User: The target is a YheU family protein from a Gammaproteobacteria bacterium: MAEFVIVPYSKLSDCARKELIEEFITRDSCVWDGTLDEKREQILHALRTEQAVITFNTKSETADIRLTEQIKNFHNFNLSHD
The starting antibody Fv, numbered sequentially along each chain: VH: QVQLVQSGAEVKKPGSSVKVSCKASGGNLSYKVISWVRQAPGQGLEWMGWIIHIFGIPNYAQKFQGRVIITADESSNTAYMELNSLKSEDTAVYYCAKALNENYDPDDYNNAVFLGIWGQGTMVTVSS VL: DIVLTQTPLSLPVSLGDQASISCRSSQSVDDSDGDNSLHWYLQKPGQSPKLLIYKISNRFSGVPDRFSGSGSGTDFTLKISRVEAEDLGVYFCSQDSYGSRLTFGAGTKLELK

Modelled complex:
């Protein structure tokens, strides 16, 4: 069972959001379809509407963008809100 | 190779706040996690929380929830820990620390997640 | 949180002695997918802690082979086969729940008789 932390998209700076999304859409493993512009818009919409979430693996120090429905099966830790 | 350099020692009165800085050199923190650990004189180590540097999103130990604020300045490669409502029991050396994961290999179960890089520590003395 | 209980709290030795330090956890730390484990640190006076053993039995780079770790479940042991002066200090066990909730034992001070 993998453990990930959920990274709240709404609390990220615009710089952090852009860096993550631009890196993610170029991955071979990116499951979103289309041109880079199409992927970017789909992912932005999904993150803003909470249809997708950002997960972070603290052991590998890598971030991923996953459909919210897919993370129900993961053991995760809640991030603190302040 | 990353090094963590912390701000200097501080003497504080009860009820005040302290903010300790932790600047990384020799590499960018980016997606790296910085933990904060304290040690009262003659006592053990106590984890306070951590932050994913680029995201600026912390996770706090329950004991410190509500009193600690951990932040990151991604542009200056610096993390901060602020502890509010100081009491004499908060007198301690405060450390920032980072896991050694620079050569992570997902097929290698010896990729350790442990605090391998430590700052030099910052003594915070709370006295009236 | 997982509580780690170290024994003894103080361990007086002569140079050349074998030393053994025990760490017991309130919950099993080795029954997960191999991502949770127990680690050992040494803190010499006036210094930051330094890693000795990770994932129960693996020596970190540069750690002499006189250090060994063992254990499973809730019971873990650090052994030093022949204590040298540079080994004096406080030893901490630590557990890591996916790098996000760390706990430490209270420490065992290895000191000269």
């Amino acid at each position: 069972m993998a453990e990930f932390v959920i990274v709240p998209y709404s609390k990220l700076s615009d710089c952090a959001r852009k860096e993550l999304i631009e890196e993610f859409i170029t991955r071979d493993s990116c499951v979103w379809d289309g041109t880079l512009d199409e992927k970017r818009e789909q992912i932005l919409h999904a993150l803003r509407t909470e249809q997708a979430v950002i997960t972070f693996n603290t052991k590998s120090e890598t971030a991923d963008i996953r459909l919210t429905e897919q993370i129900k099966n993961f053991h995760n830790f809640n991030l603190s809100h302040d | 190779q990353v090094q963590l350099v912390q701000s200097g020692a501080e003497v504080k009165k009860p009820g005040s706040s302290v903010k300790v800085s932790c600047k990384a050199s020799g590499g960018n923190l980016s997606y790296k996690v910085i933990s904060w650990v304290r040690q009262a004189p003659g006592q053990g180590l106590e984890w306070m929380g951590w932050i994913i540097h680029i995201f600026g999103i912390p996770n706090y130990a329950q004991k410190f929830q509500g009193r600690v604020i951990i932040t990151a300045d991604e542009s200056s490669n610096t993390a901060y820990m602020e502890l509010n409502s100081l009491k004499s029991e908060d007198t301690a050396v405060y450390y920032c620390a980072k896991a050694l994961n620079e050569n992570y290999d997902p097929d290698d179960y010896n990729n350790a997640v442990f605090l391998g890089i430590w700052g030099q520590g910052t003594m915070v003395t709370v006295s009236s | 949180d997982i509580v780690l209980t170290q024994t003894p709290l103080s361990l007086p030795v002569s140079l050349g002695d074998q030393a053994s330090i025990s760490c017991r956890s309130s919950q099993s730390v080795d029954d997960s997918d191999g991502d949770n484990s127990l680690h050992w640190y040494l803190q010499k006076p006036g210094q930051s802690p330094k890693l000795l053993i990770y994932k129960i039995s693996n020596r970190f780079s540069g750690v002499p082979d006189r250090f060994s770790g063992s254990g499973s479940g809730t019971d873990f042991t650090l052994k030093i086969s022949r204590v040298e002066a540079e080994d004096l200090g406080v030893y901490f066990c630590s557990q890591d729940s996916y790098g996000s909730r760390l706990t430490f034992g209270a420490g065992t001070k290895l000191e000269l008789k």

Model: All structures and binding outcomes here are computed, not measured.

User: What happens with heavy-chain Tyr31 to Val and light-chain Asp33 to Trp?

Model: The pair underperforms in silico, with no reliable pose. Tyr31, in CDR-H1, lies against target Phe56 and Ala63, which valine may be too short to reach. Asp33 only grazes the target's N-terminus, though bulky tryptophan could also interfere.

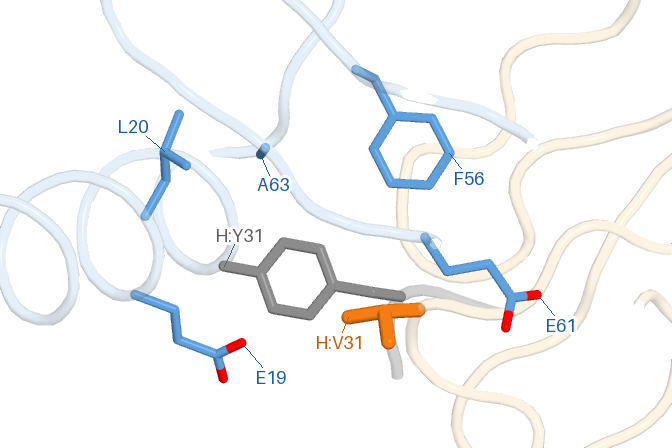
Heavy-chain Tyr31 to Val near target Phe56 and Ala63, with old side chains gray, new orange and target residues blue. Each close-up shows one of several predicted models, with close polar atoms joined by dashes; the text goes by what most predictions agree on, which may be fewer bonds.

User: Next, heavy-chain Ile57 to Leu and Ala99 to Lys, with light-chain Asp33 to His?

Model: This outperforms the starting design in silico by far and becomes the parent. Ile57 rests on target Pro8, Lys11 and Leu79, whereas Leu57 only brushes His81. Lys99 edges toward target Thr58 and Glu61, and His33 toward Glu3. Added positive charge may suit those glutamates, but such faint contacts leave the gain unexplained.

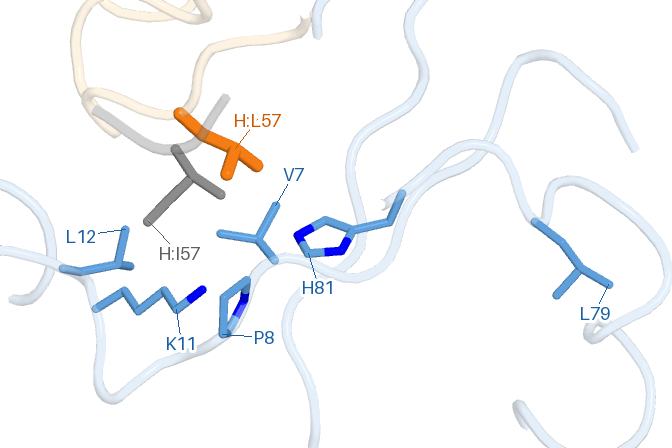
Heavy-chain Ile57 to Leu near target Pro8, Lys11, Leu79 and His81.

User: And light-chain Asp31 to Gly with Gly99 to Phe?

Model: In silico it greatly outperforms the parent, and both mutations stay. Position 31 gives up a salt bridge to target Lys59. Position 99, in CDR-L3, goes from skimming target Thr58 to packing against Glu3, Phe4, His75, Asn76 and Phe77, with a backbone hydrogen bond to Glu3. The ring plausibly fills a partly aromatic patch left vacant by glycine.

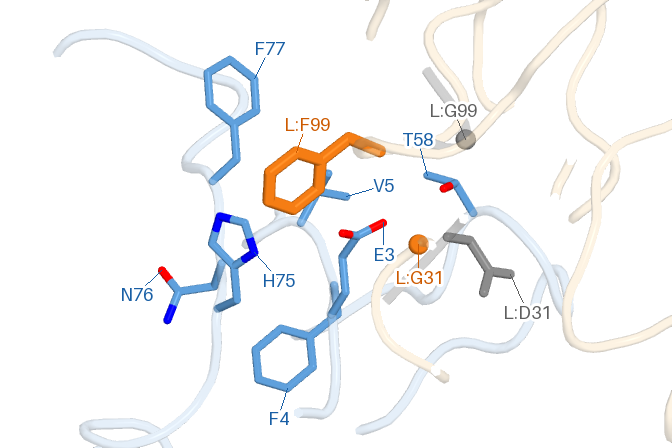
Light-chain Gly99 to Phe and Asp31 to Gly, with target Glu3, Phe4 and Phe77.

User: What about heavy-chain Phe55 to Tyr and Asn110 to Arg?

Model: That step underperforms badly in silico. Phe55, in CDR-H2, nestles against target Val7, Leu12 and Ala63. Tyrosine trades Ala63 for Ala16, and its hydroxyl may suit this nonpolar patch poorly. Arg110 also loses asparagine's packing and backbone hydrogen bond with target Ser60.

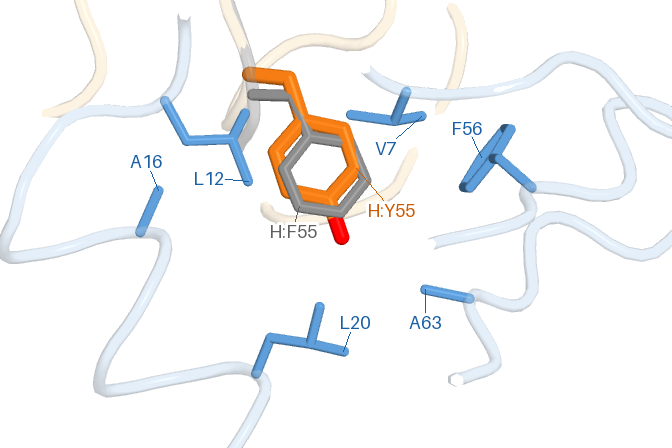
Heavy-chain Phe55 to Tyr among target Val7, Leu12, Ala16 and Ala63.

User: Heavy-chain Phe55 to Glu with Asn110 to Tyr?

Model: It heavily underperforms in silico, and its placement is uncertain. Burying a charge where Phe55 meets target Val7 and Leu12 is probably costly, although Asn110's contact with target Ser60 is also at stake.

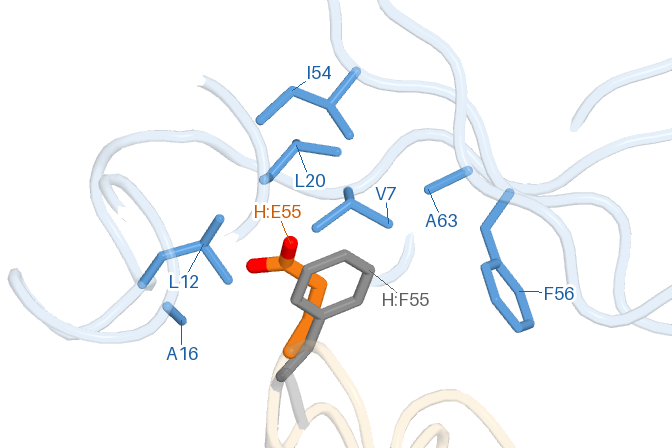
Heavy-chain Phe55 to Glu, overlaid on the parent's pose near target Val7 and Leu12.

User: How do heavy-chain Tyr31 to Leu and Trp50 to Arg fare?

Model: They underperform in silico by a wide margin, yielding no trustworthy pose. In the parent, Tyr31 covers target Leu20, Phe56 and Ala63, while Trp50 covers Val5, Thr58 and Leu79. A smaller chain and a charged one likely replace these broad rings poorly.

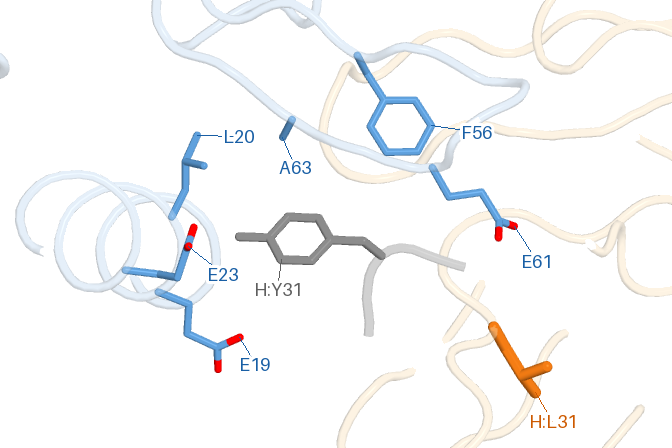
Heavy-chain Tyr31 to Leu, overlaid on the parent's pose near target Leu20, Phe56 and Ala63.

User: Heavy-chain Phe55 to Gln and Tyr109 to Ser?

Model: This variant severely underperforms in silico and cannot be placed with confidence. Glutamine is neutral but perhaps too polar for Phe55's greasy site, and serine may not reach target Glu61, to which Tyr109 hydrogen-bonds.

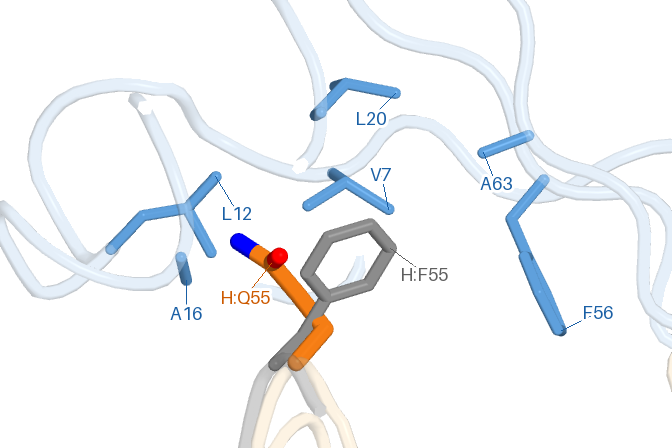
Heavy-chain Phe55 to Gln, overlaid on the parent's pose near target Val7, Leu12 and Ala63.

User: What of heavy-chain Val33 to Ala, Trp50 to Phe and Asn110 to Thr?

Model: In silico, the trio underperforms sharply. Ala33 retains the backbone hydrogen bond to target Glu61 but loses valine's packing on Phe56 and Glu61. Phe50 leaves target Val5 and only grazes Thr58 and Leu79, while Thr110 drops the Ser60 bond. The smaller side chains probably leave gaps.

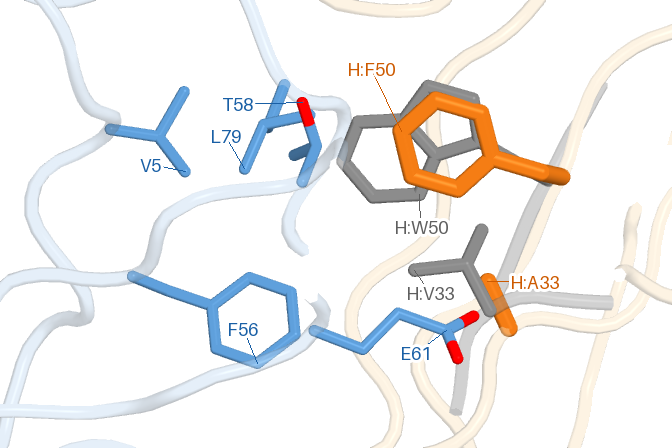
Heavy-chain Trp50 to Phe and Val33 to Ala, with target Val5, Phe56, Glu61 and Leu79.

User: Light-chain Tyr98 to Leu with Ser100 to Thr?

Model: The parent outperforms this pair in silico. Leu98 loses tyrosine's contact with target His75, and Thr100 packs against target Thr58 without serine's hydrogen bond. Threonine's extra methyl may misalign its hydroxyl.

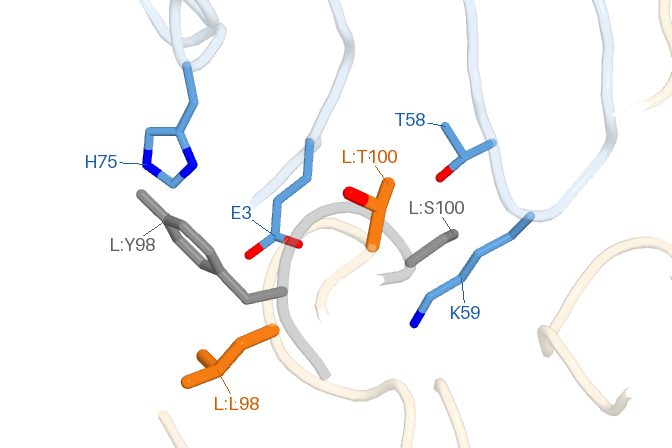
Light-chain Ser100 to Thr and Tyr98 to Leu, with target Thr58 and His75.

User: Heavy-chain Ile52 to Phe and Phe55 to Gln, plus light-chain Ser97 to Thr?

Model: The combination underperforms drastically in silico, without a dependable pose. Ile52 sits against target Phe56, where a ring might crowd, and Gln55 again puts an amide at a hydrophobic site. Ser97 has only glancing contact with target Glu3 and Lys59.

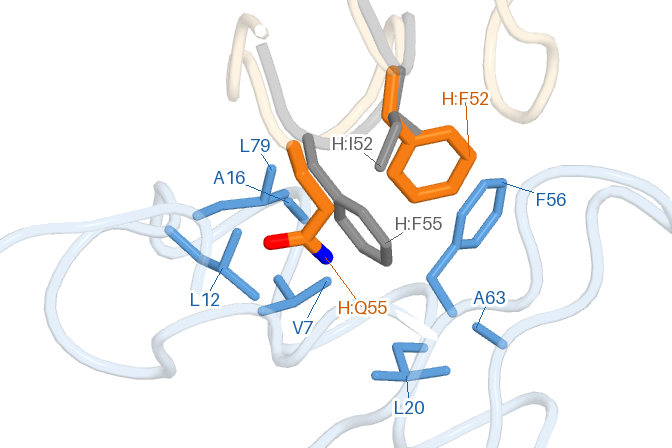
Heavy-chain Phe55 to Gln and Ile52 to Phe, overlaid on the parent's pose near target Leu12 and Phe56.

User: And heavy-chain Phe55 to Leu with Asn110 to His?

Model: It underperforms in silico, though less than the other position 55 variants. Leucine holds target Val7 and Leu12 but misses Ala63, suggesting suitable chemistry with too little reach. His110 forfeits the backbone bond to target Ser60.

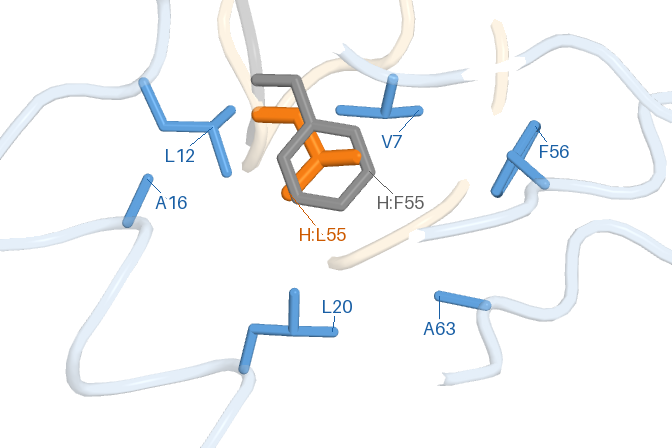
Heavy-chain Phe55 to Leu beside target Val7, Leu12 and Ala63.

User: Heavy-chain Asn110 to Asp with light-chain Tyr98 to Ile?

Model: This roughly ties in silico, so the parent stays. The contacts with target Ser60 and His75, respectively, disappear, while heavy-chain Lys99 and light-chain Phe99 gain hydrogen bonds to target Thr58. Both lost contacts seem replaceable, which casts more suspicion on the accompanying mutations in earlier steps.

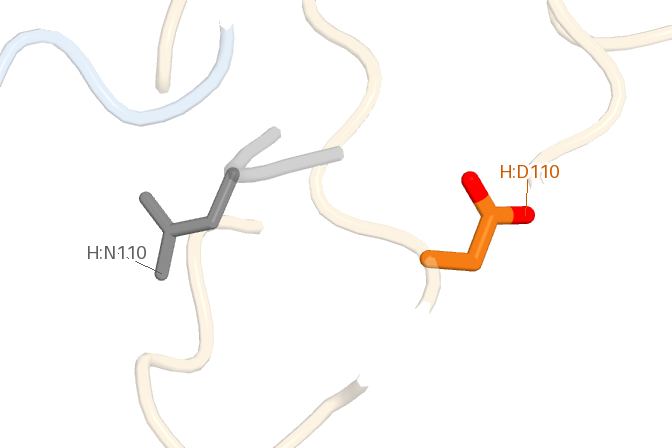
Heavy-chain Asn110 to Asp, with the parent overlaid on the new pose and no target residue close enough to draw.

User: What about the reversions heavy-chain Leu57 to Ile and light-chain Phe99 to Gly?

Model: Together they underperform steeply in silico. Leu57 touches target Pro8 and Leu79 in this parent, and isoleucine keeps only Pro8. Gly99 loses every contact the ring makes, including target Phe4 and Phe77. That looks like the larger cost, though neither reversion is tested alone.

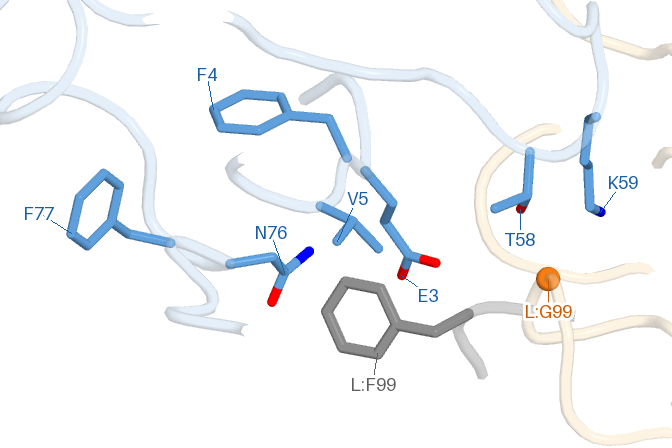
Light-chain Phe99 to Gly near target Glu3, Phe4, Asn76 and Phe77.

User: Light-chain Ser32 to Tyr and Phe99 to Tyr?

Model: The pair outperforms the parent in silico and replaces it. Tyr99 keeps most of phenylalanine's contacts and adds hydrogen bonds with target Thr58 and the Asn76 backbone, the latter presumably through its hydroxyl. Tyr32 loses serine's backbone bond to target Met1 but stays against Glu3 and takes over His75 from position 99. Either mutation may contribute.

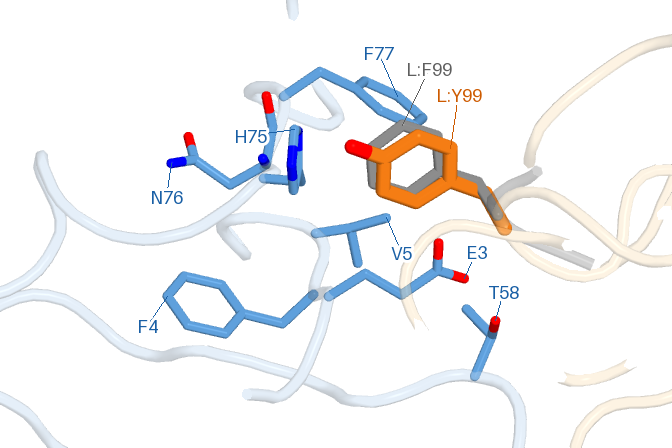
Light-chain Phe99 to Tyr among target Glu3, Phe4, Thr58, Asn76 and Phe77.

User: Heavy-chain Tyr104 to Glu with light-chain Ser97 to Asp?

Model: In silico, this step underperforms. Glu104 loses tyrosine's slight contact with target Ser60 and Thr62, while Asp97 preserves serine's backbone hydrogen bond to target Lys59. These small changes do not clearly explain the decline.

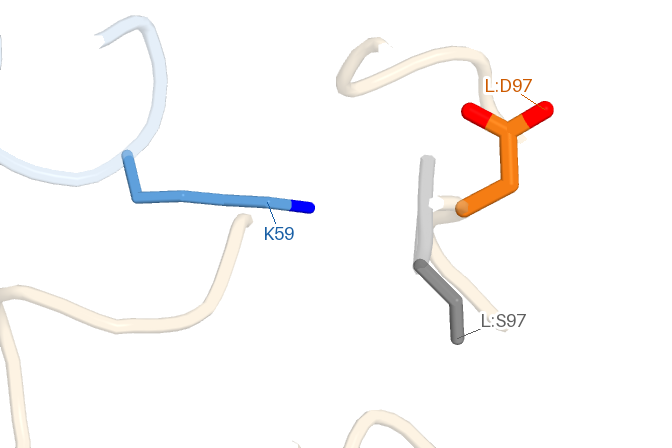
Light-chain Ser97 to Asp beside target Lys59.

User: Heavy-chain Val33 to Tyr, Trp50 to His and Lys99 to Glu?

Model: They markedly underperform in silico, leaving the pose unresolved. Tyrosine may overfill Val33's spot against target Phe56 and Glu61, and histidine offers Thr58 and Leu79 less surface than tryptophan. Lys99 bonds to the target's Thr58 backbone and lies against Glu61, which could repel glutamate.

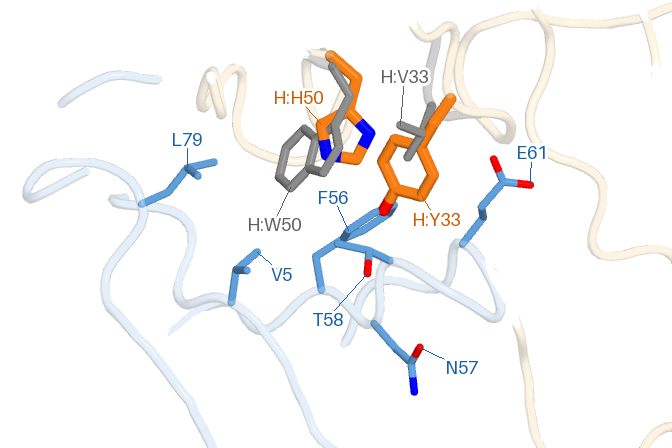
Heavy-chain Val33 to Tyr and Trp50 to His, overlaid on the parent's pose near target Phe56, Glu61 and Leu79.

User: Which design is best overall, and what does this target want?

Model: The best carries heavy-chain Leu57 and Lys99 with light-chain Gly31, Tyr32, His33 and Tyr99. It far outperforms the start in silico, with a confidently predicted interface.

Its sequence: VH: QVQLVQSGAEVKKPGSSVKVSCKASGGNLSYKVISWVRQAPGQGLEWMGWIIHIFGLPNYAQKFQGRVIITADESSNTAYMELNSLKSEDTAVYYCAKKLNENYDPDDYNNAVFLGIWGQGTMVTVSS VL: DIVLTQTPLSLPVSLGDQASISCRSSQSVDGYHGDNSLHWYLQKPGQSPKLLIYKISNRFSGVPDRFSGSGSGTDFTLKISRVEAEDLGVYFCSQDSYYSRLTFGAGTKLELK

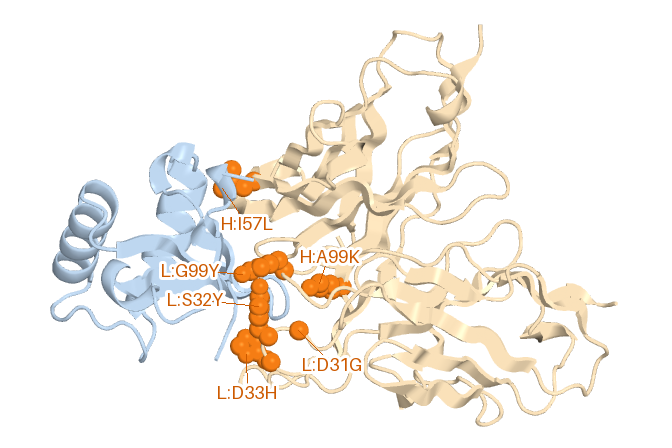
The final complex, target pale blue and binder pale orange, with changed side chains as orange spheres.

Although mutations are only tested in groups, the predictions favor a hydrophobic heavy-chain core: Phe55 against target Val7, Leu12 and Ala63, Trp50 against Thr58 and Leu79, and Tyr31 with the compact Val33 and Ile52 around Phe56. They also favor an aromatic ring at light-chain 99 against target Phe4 and Phe77, with tyrosine there and at light-chain 32 in the best combination.

Complementary polar groups complete the modelled interface. Heavy-chain Lys32 and Lys99 meet target Glu61, light-chain Asp35 pairs with target Lys59, and light-chain Ser100 hydrogen-bonds to target Thr58. Heavy-chain 110 and light-chain 98 appear more tolerant. The predictions argue against polar side chains at heavy-chain 55, smaller ones at heavy-chain 31 or 50, resizing heavy-chain Val33, and removing the ring at light-chain 99.